The target is a monooxygenase from Alphaproteobacteria, or possibly one domain of it.

Target sequence: MSGFYVLAVPEFASLIDAAIKSGASKVHPRRGYYQLVEFDSEIEIWRRDTHMNEAVWYGCLTGGLDGKIAHFDADRLKLVATNEPILGAASA

The binder is a helical miniprotein of 67 residues.

Starting sequence: SDKEEIKKIFKKILDELIKYVKEGGSKYLVRYLLEHAKINLEKAGLGDADKEIQEKIKEIERLLKEN

Here is the predicted structure of the unmutated complex.
């Protein structure tokens, strides 16, 4: 399972919606501080789909990640699943 | 390495938080984001390992106290 944890604050509600549009495989209900957003092999989310300003946008990974960051800049976030052997999982 | 890439991204995250609070952004949101950034850096084994990250965290904490 790969996914990232979105802080359950109002400013990130649009990030959840954008993740669904971008092909998230499952969005979990809030557990404590976070909502887990799962993806299969990869997910690519564009900031323009979130309507978030750049400063808030960069906060989207502060909740954590079970996966690898393939790309993250002011315009888009690309995450990929890690199916690598034990060493890859330990590195993440 | 993955750790170096995570450090680079978190330095950018912290830089954007500094900018946001200086521009009058929500201190509540910045405090929350910083708290969880610190937790996740520690889980990644990067808590006290990078001086630049620690300096940026201290700067945000200073800015949050100003008012």
């Amino acid at each position: 399972m790969s996914g990232f944890y979105v802080l359950a604050v109002p400013e990130f509600a649009s990030l959840i919606d954008a993740a669904i549009k971008s092909g998230a495989s499952k969005v979990h209900p809030r557990r404590g501080y976070y909502q887990l957003v799962e993806f299969d092999s990869e997910i690519e989310i564009w900031r323009r789909d979130t309507h978030m300003n750049e400063a808030v946008w960069y906060g989207c990974l502060t909740g954590g990640l079970d996966g690898k960051i393939a790309h993250f800049d002011a315009d888009r976030l690309k995450l990929v699943a890690t199916n690598e052997p034990i060493l890859g999982a330990a590195s993440a | 390495s993955d750790k170096e890439e995570i450090k680079k991204i978190f330095k950018k995250i912290l830089d954007e938080l500094i900018k946001y609070v200086k521009e009058g952004g929500s201190k509540y949101l910045v405090r929350y984001l910083l708290e969880h950034a610190k937790i996740n850096l520690e889980k990644a084994g990067l808590g006290d390992a990078d001086k630049e990250i620690q300096e940026k965290i201290k700067e945000i904490e200073r800015l949050l106290k100003e008012n």

The site centres on a target helix carrying Ala55, Val56, Tyr58 and Thr62. Around it lie the target's nonpolar Leu7, Val9, Phe12, Ile69 and Phe72, along with the acidic Glu11 and Glu54. The binder lays its first two helices across this surface.

All structures and binding outcomes here are computed predictions, with nothing measured by experiment. Each mutant is built from and compared with the best design so far, called the reference.

## Positions 20 and 40

Q: Binder Tyr20, in helix 1, rests on target Ala55 and Val56, while Asn40, in helix 2, hydrogen-bonds to the target backbone at Thr62 and Gly63. What follows from changing Tyr20 to Lys and Asn40 to Leu?

A: Predicted binding is far weaker, and the starting design remains the reference. No reliable complex emerges. Leucine's side chain cannot hydrogen-bond and lysine lacks a ring for packing, so either loss could be responsible.

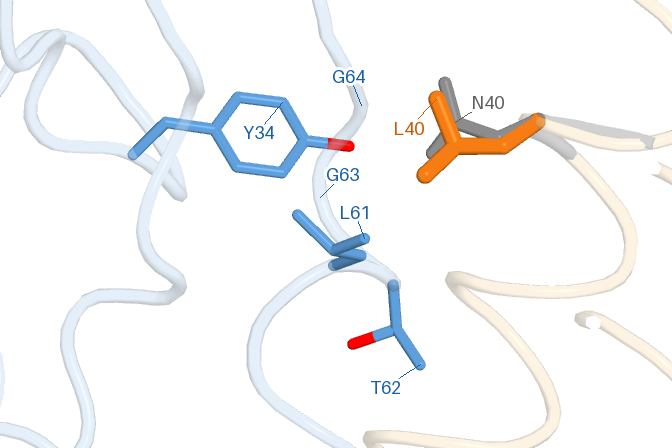
Asn40 to Leu, overlaid on the reference pose, with the old side chain gray, the new one orange and target residues including Thr62, Gly63 and Gly64 blue. Only one of the repeated predictions is pictured each time, with dashes for its possible hydrogen bonds; a bond that most other predictions lack is treated as absent in the text.

## Position 20

Q: What if the only substitution is Tyr20 to Asp, over target Ala55 and Val56?

A: This alone is expected to hurt badly, and it is dropped. The binder has no dependable placement, probably because a short, charged side chain covers this nonpolar patch poorly and is costly to remove from water.

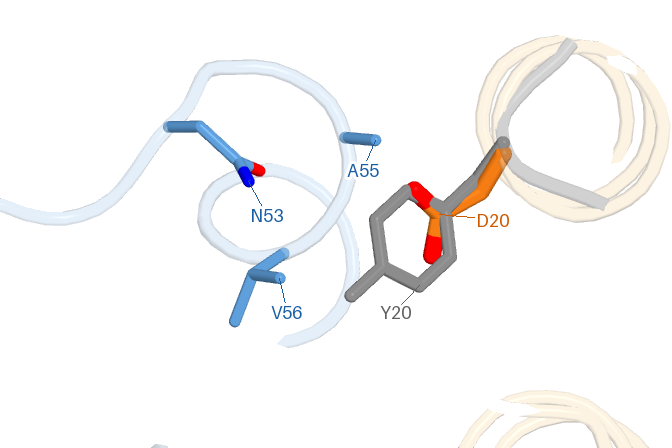
Tyr20 to Asp, overlaid on the reference pose near target Asn53, Ala55 and Val56.

## Positions 16 and 17

Q: In helix 1, Glu16 lies against target Tyr58 and near the like-charged Glu54, while binder Leu17 makes no consistent contact. How does Glu16 to Val with Leu17 to Phe fare?

A: Predicted affinity is higher, and this mutant becomes the reference. Val16 meets target Ala55 and Tyr58, and Phe17 reaches target Gly59 and Thr62. Relief of charge repulsion may contribute, as may a ring filling the space over a glycine, but their shares cannot be separated.

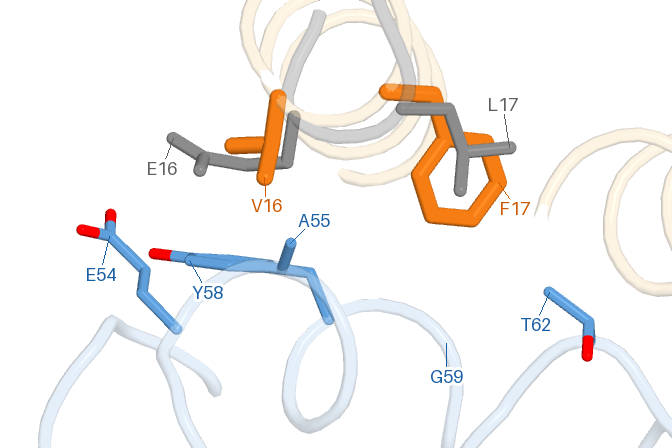
Glu16 to Val and Leu17 to Phe beside target Glu54, Ala55, Tyr58, Gly59 and Thr62.

## Position 33

Q: Leu33, in helix 2, now touches target Phe12 and Gly59. What does Leu33 to Met do?

A: It is predicted to boost binding greatly, and it joins the reference. Met33 lies against target Leu7 and Phe12, and binder Leu29 regains contact with target Val56. The longer, unbranched side chain plausibly follows this nonpolar surface more closely than leucine can.

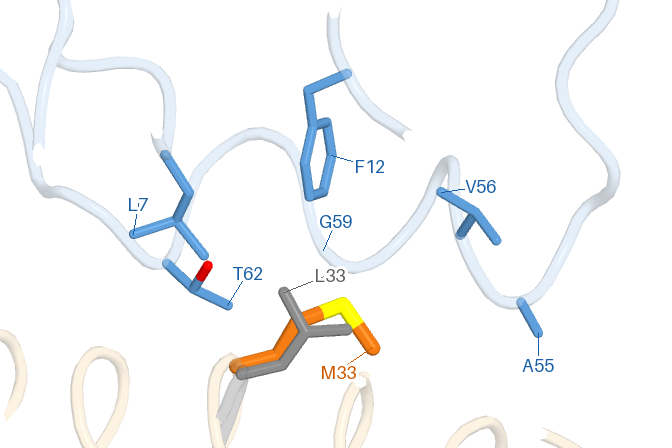
Leu33 to Met among target Leu7, Phe12, Val56 and Gly59.

## Positions 16 and 36

Q: Binder Val16 sits on target Ala55 and Tyr58. His36, in helix 2, contacts target Leu7, Tyr33 and Tyr34, hydrogen-bonding to the last. What about Val16 to Phe with His36 to Ser?

A: The mutant underperforms severely in silico and is set aside, with no trustworthy bound structure. Serine is probably too short to replace histidine's contacts, and phenylalanine may crowd the target helix.

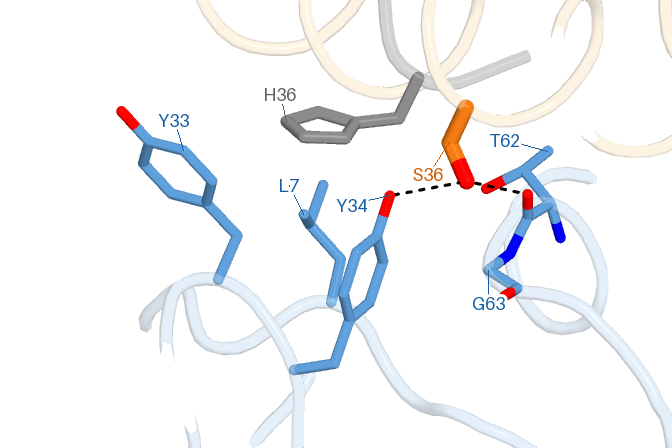
His36 to Ser near target Leu7, Tyr33 and Tyr34.

## Positions 36 and 40

Q: With binder His36 against target Leu7, Tyr33 and Tyr34, and Asn40 now beside target Gly64, what comes of His36 to Arg and Asn40 to Tyr?

A: Predicted affinity is much lower, so the reference stands. The modelled placement is uncertain. Both replacements are larger, and there may be too little room where helix 2 meets the target.

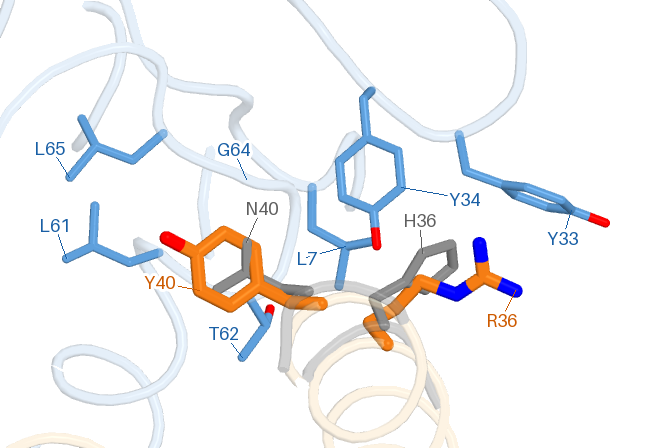
His36 to Arg and Asn40 to Tyr with target Leu7, Tyr33, Tyr34, Thr62 and Gly64.

## Positions 17 and 29

Q: Binder Phe17 covers target Tyr58, Gly59 and Thr62, and Leu29, in helix 2, leans on target Glu11 and Val56. What happens with Phe17 to Asn and Leu29 to Asn?

A: The pair is predicted to diminish binding sharply and is discarded. No convincing complex forms in the model, likely because small polar amides give up nonpolar packing on both helices.

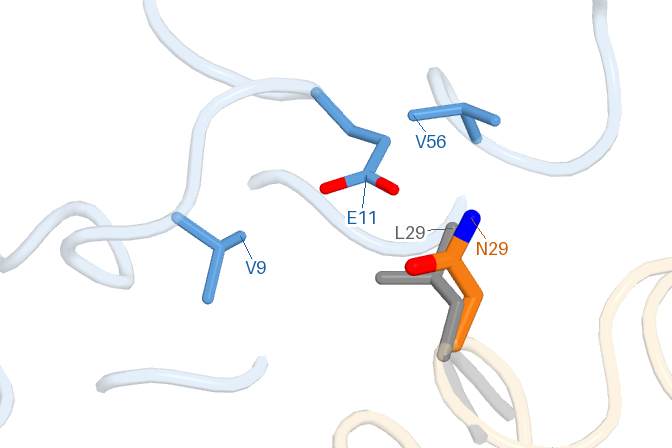
Leu29 to Asn, overlaid on the reference pose by target Val9, Glu11 and Val56.

## Positions 37 and 40

Q: Ala37, in helix 2, touches target Thr62, their backbones sharing a hydrogen bond, and binder Asn40 adjoins target Gly64. How does Ala37 to Tyr with Asn40 to Gly compare?

A: Predicted binding is weaker, and neither substitution is kept. Tyr37 hydrogen-bonds to the target backbone at Tyr58 and Leu61 and presses on Gly59, Leu61 and Thr62. Binder Val16, Met33 and His36 also gain contacts. However, Gly40 holds nothing steadily, binder Ile13 loses target Phe72, and binder Phe17 loses target Gly59 and Thr62. The tyrosine seems to compete for the surface that Phe17 covers in the reference.

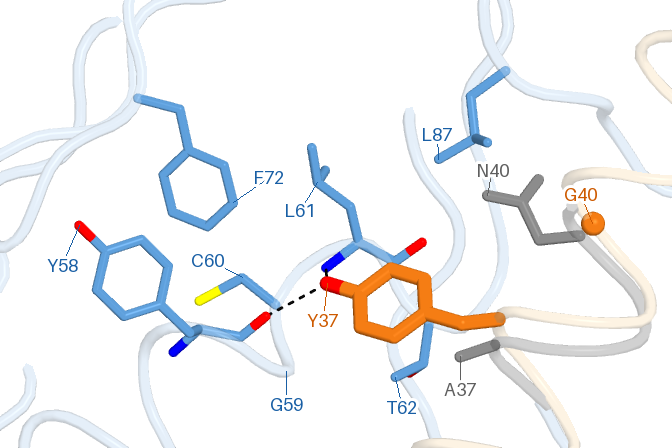
Ala37 to Tyr and Asn40 to Gly beside target Tyr58, Gly59, Leu61 and Thr62.

## Positions 17 and 32

Q: Tyr32, in helix 2, lies on target Leu7 and Val9, and binder Phe17 on target Tyr58, Gly59 and Thr62. What is the effect of Phe17 to Val with Tyr32 to Phe?

A: Predicted affinity is far lower, leaving the reference unchanged. Phe32 keeps the old contacts and adds target Tyr33, whereas Val17 has no lasting contact. Valine's short reach is the likelier cause, though it is not tested alone.

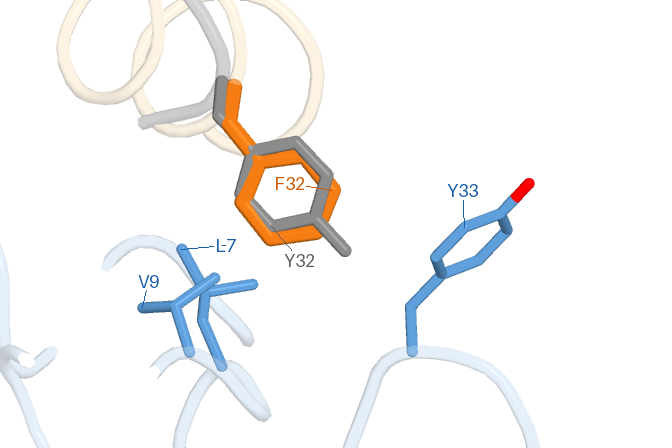
Tyr32 to Phe with target Leu7, Val9 and Tyr33.

## Positions 13 and 37

Q: Ile13, in helix 1, meets target Tyr58 and Phe72, while binder Ala37 sits close against target Thr62. Where do Ile13 to Phe and Ala37 to Asn lead?

A: They are expected to hurt considerably and are not carried forward. The bound arrangement is unreliable. Added bulk at either position may hold the binder's helices away from the target.

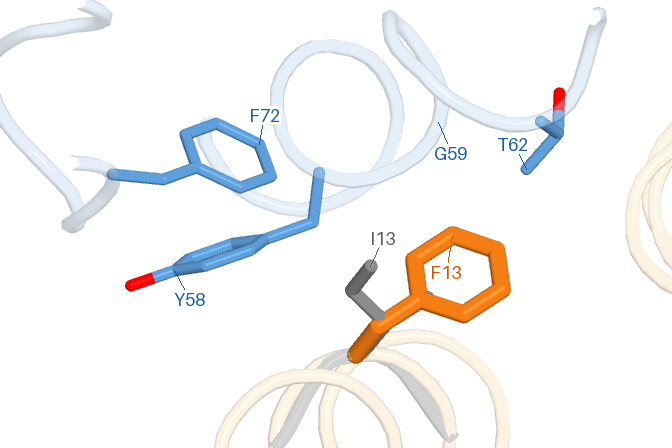
Ile13 to Phe, overlaid on the reference pose among target Tyr58, Gly59, Thr62 and Phe72.

## Positions 2 and 29

Q: Asp2, at the start of helix 1, only grazes target Lys68, and binder Leu29 contacts target Glu11 and Val56. What do Asp2 to Tyr and Leu29 to Ile bring?

A: The mutant outperforms the reference in silico and replaces it. Tyr2 lies against target Lys68 and Ile86 and hydrogen-bonds to the backbone of Ile69, while binder Ile29 keeps leucine's partners. Binder Ile6, Val16 and Met33 pick up target Ile69, Glu54 and Val56, respectively. Tyr2 may anchor the end of the helix, though Ile29 could also contribute by adjusting the fit.

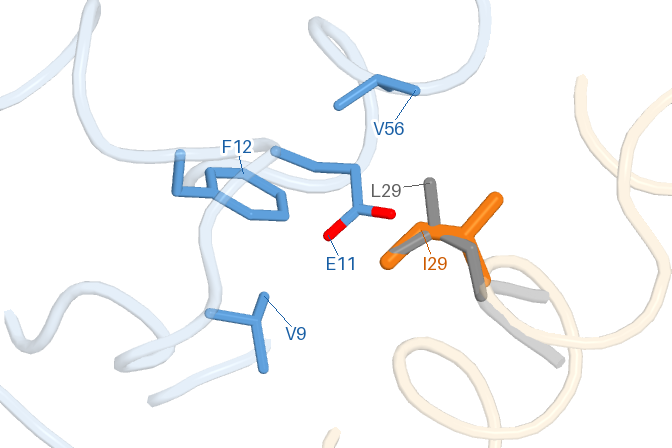
Leu29 to Ile near target Val9, Glu11, Phe12 and Val56.

## Positions 13 and 36

Q: Binder Ile13 still touches target Tyr58 and Phe72, and His36 retains its packing and its hydrogen bond to target Tyr34. What of Ile13 to Val with His36 to Leu?

A: Much weaker predicted binding rules this mutant out, and its position on the target is unclear. Leucine cannot supply the hydrogen bond, and valine may leave a gap beside the target's aromatic rings.

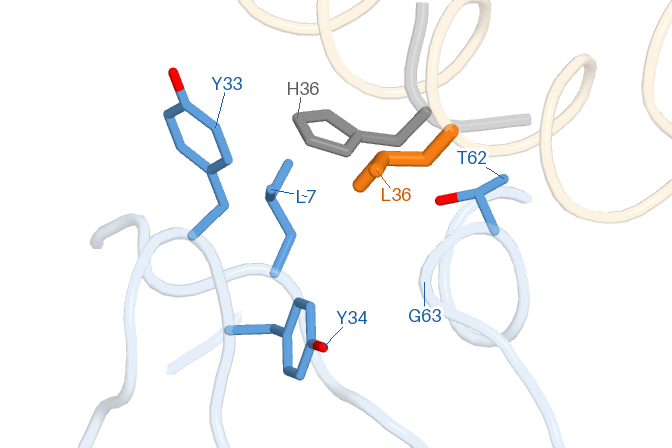
His36 to Leu beside target Leu7, Tyr33 and Tyr34.

## Positions 16 and 17 again

Q: Binder Val16 contacts target Glu54, Ala55 and Tyr58, next to Phe17 on target Tyr58, Gly59 and Thr62. How do Val16 to Lys and Phe17 to Leu perform?

A: They underperform by a wide margin in silico, and the reference holds. Lys16 forms a salt bridge with target Glu54 and keeps Tyr58, but Leu17 merely brushes target Ala55. Binder Tyr2 gains a hydrogen bond to the backbone of target Gly67, yet both it and binder Ile6 lose target Ile86. The new polar contacts apparently cannot repay the lost packing.

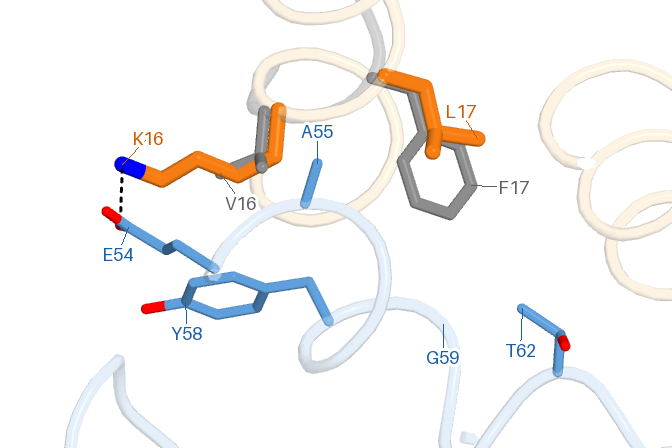
Val16 to Lys and Phe17 to Leu with target Glu54, Ala55, Tyr58, Gly59 and Thr62.

## Position 9

Q: Ile9, in helix 1, rests against target Ile69 and Phe72. What does Ile9 to Val do?

A: Predicted binding is about the same, and the reference keeps isoleucine. Val9 reaches both target residues, suggesting that the extra carbon adds little.

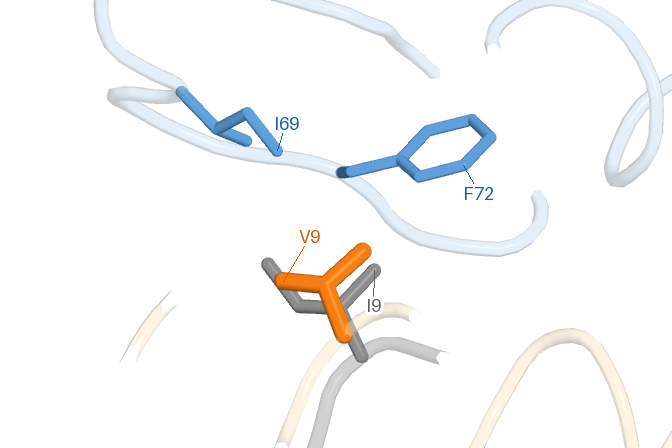
Ile9 to Val next to target Ile69 and Phe72.

## Position 6

Q: One helical turn earlier, binder Ile6 touches target Ile69 and Ile86. How does Ile6 to Leu fare?

A: Predicted affinity is essentially unchanged, so Ile6 stays. Leu6 only skims target Ile69, while binder Ile9 loses target Phe72 and binder Phe10 loses target Leu87. The contacts do not explain why these losses cost so little.

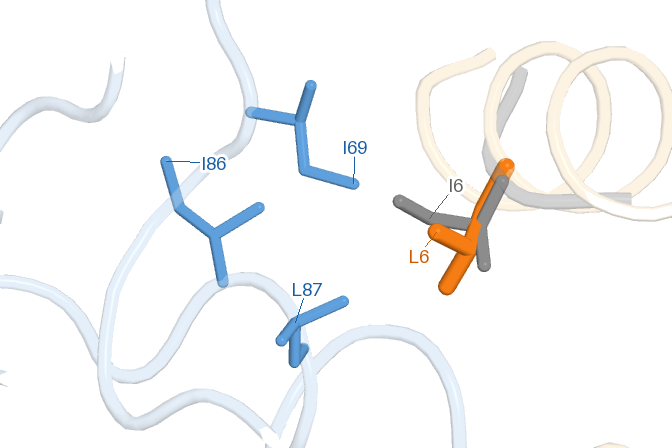
Ile6 to Leu near target Ile69, Ile86 and Leu87.

## Positions 4 and 57

Q: Neither binder Glu4, in helix 1, nor Ile57, in helix 3, consistently touches the target. What results from Glu4 to Asp and Ile57 to Val?

A: The mutant roughly matches the reference in silico and is not adopted. Neither new residue engages the target, which probably explains why these conservative substitutions matter little.

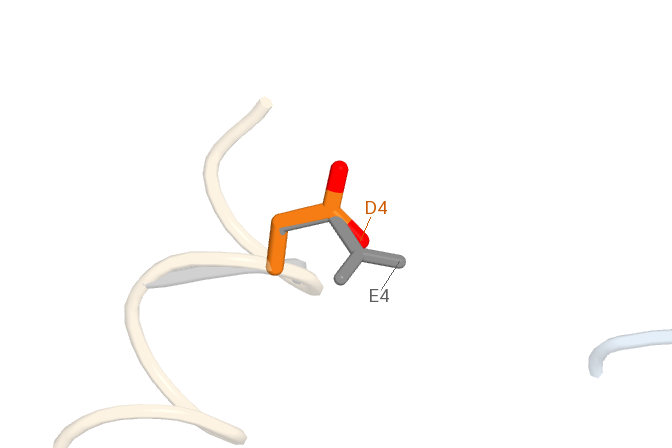
Glu4 to Asp, with no target residue near enough to draw.

## Positions 17 and 40

Q: Binder Phe17 lies over target Tyr58, Gly59 and Thr62. Binder Asn40 now hydrogen-bonds to the target backbone at Thr62 and Gly63 and nestles against Gly63 and Gly64. What about Phe17 to His with Asn40 to Tyr?

A: This pair is predicted to diminish binding greatly and is rejected. No well-defined complex results. Histidine may be too small and polar for the patch, and tyrosine may not fit where asparagine meets the backbone.

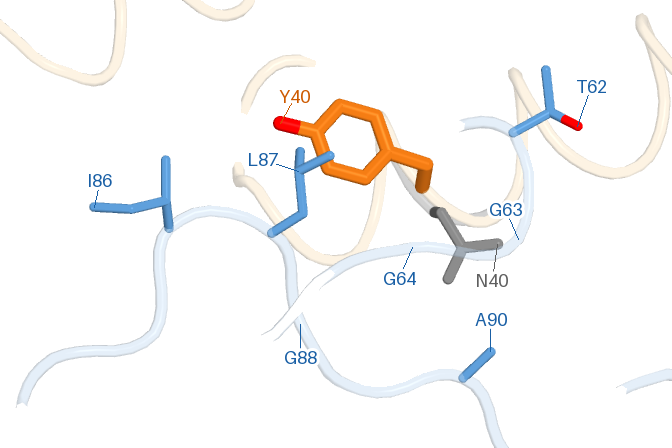
Asn40 to Tyr, overlaid on the reference pose near target Thr62, Gly63, Gly64 and Leu87.

## What this target wants

The best design overall carries Asp2 to Tyr, Glu16 to Val, Leu17 to Phe, Leu29 to Ile and Leu33 to Met. Its predicted binding is far stronger than that of the start, and its interface is modelled with confidence.

Final sequence: SYKEEIKKIFKKILDVFIKYVKEGGSKYIVRYMLEHAKINLEKAGLGDADKEIQEKIKEIERLLKEN

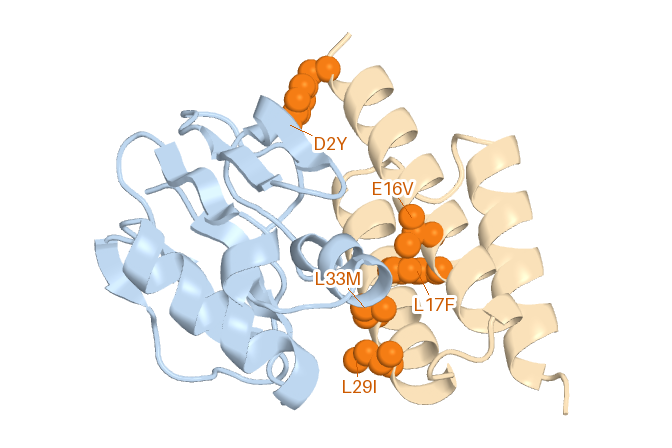
The whole final complex, with the target pale blue, the binder pale orange and side chains that differ from the start as orange spheres.

The predictions favor broad nonpolar coverage of the target helix around Tyr58. On binder helix 1, that means isoleucine at 13, a small uncharged valine at 16, phenylalanine at 17 over target Gly59 and Thr62, and tyrosine at 20 over target Ala55. Tyrosine at 2 extends the interface, while positions 6 and 9 each tolerate a similar aliphatic residue.

On helix 2, the predictions favor methionine at 33 against target Phe12, the only gain traced to a single substitution. They also favor an aliphatic residue at 29, an aromatic at 32 and a small one at 37, with His36 and Asn40 supplying hydrogen bonds. Apart from positions 6, 9, 20 and 33, these preferences rest on paired substitutions and are less certain.

The computed outcomes argue against charge at 20, smaller or polar residues at 17, added bulk at 37 or 40, and replacing His36. They also disfavor gaining a salt bridge or hydrogen bond at the expense of the packing around target Gly59 and Thr62.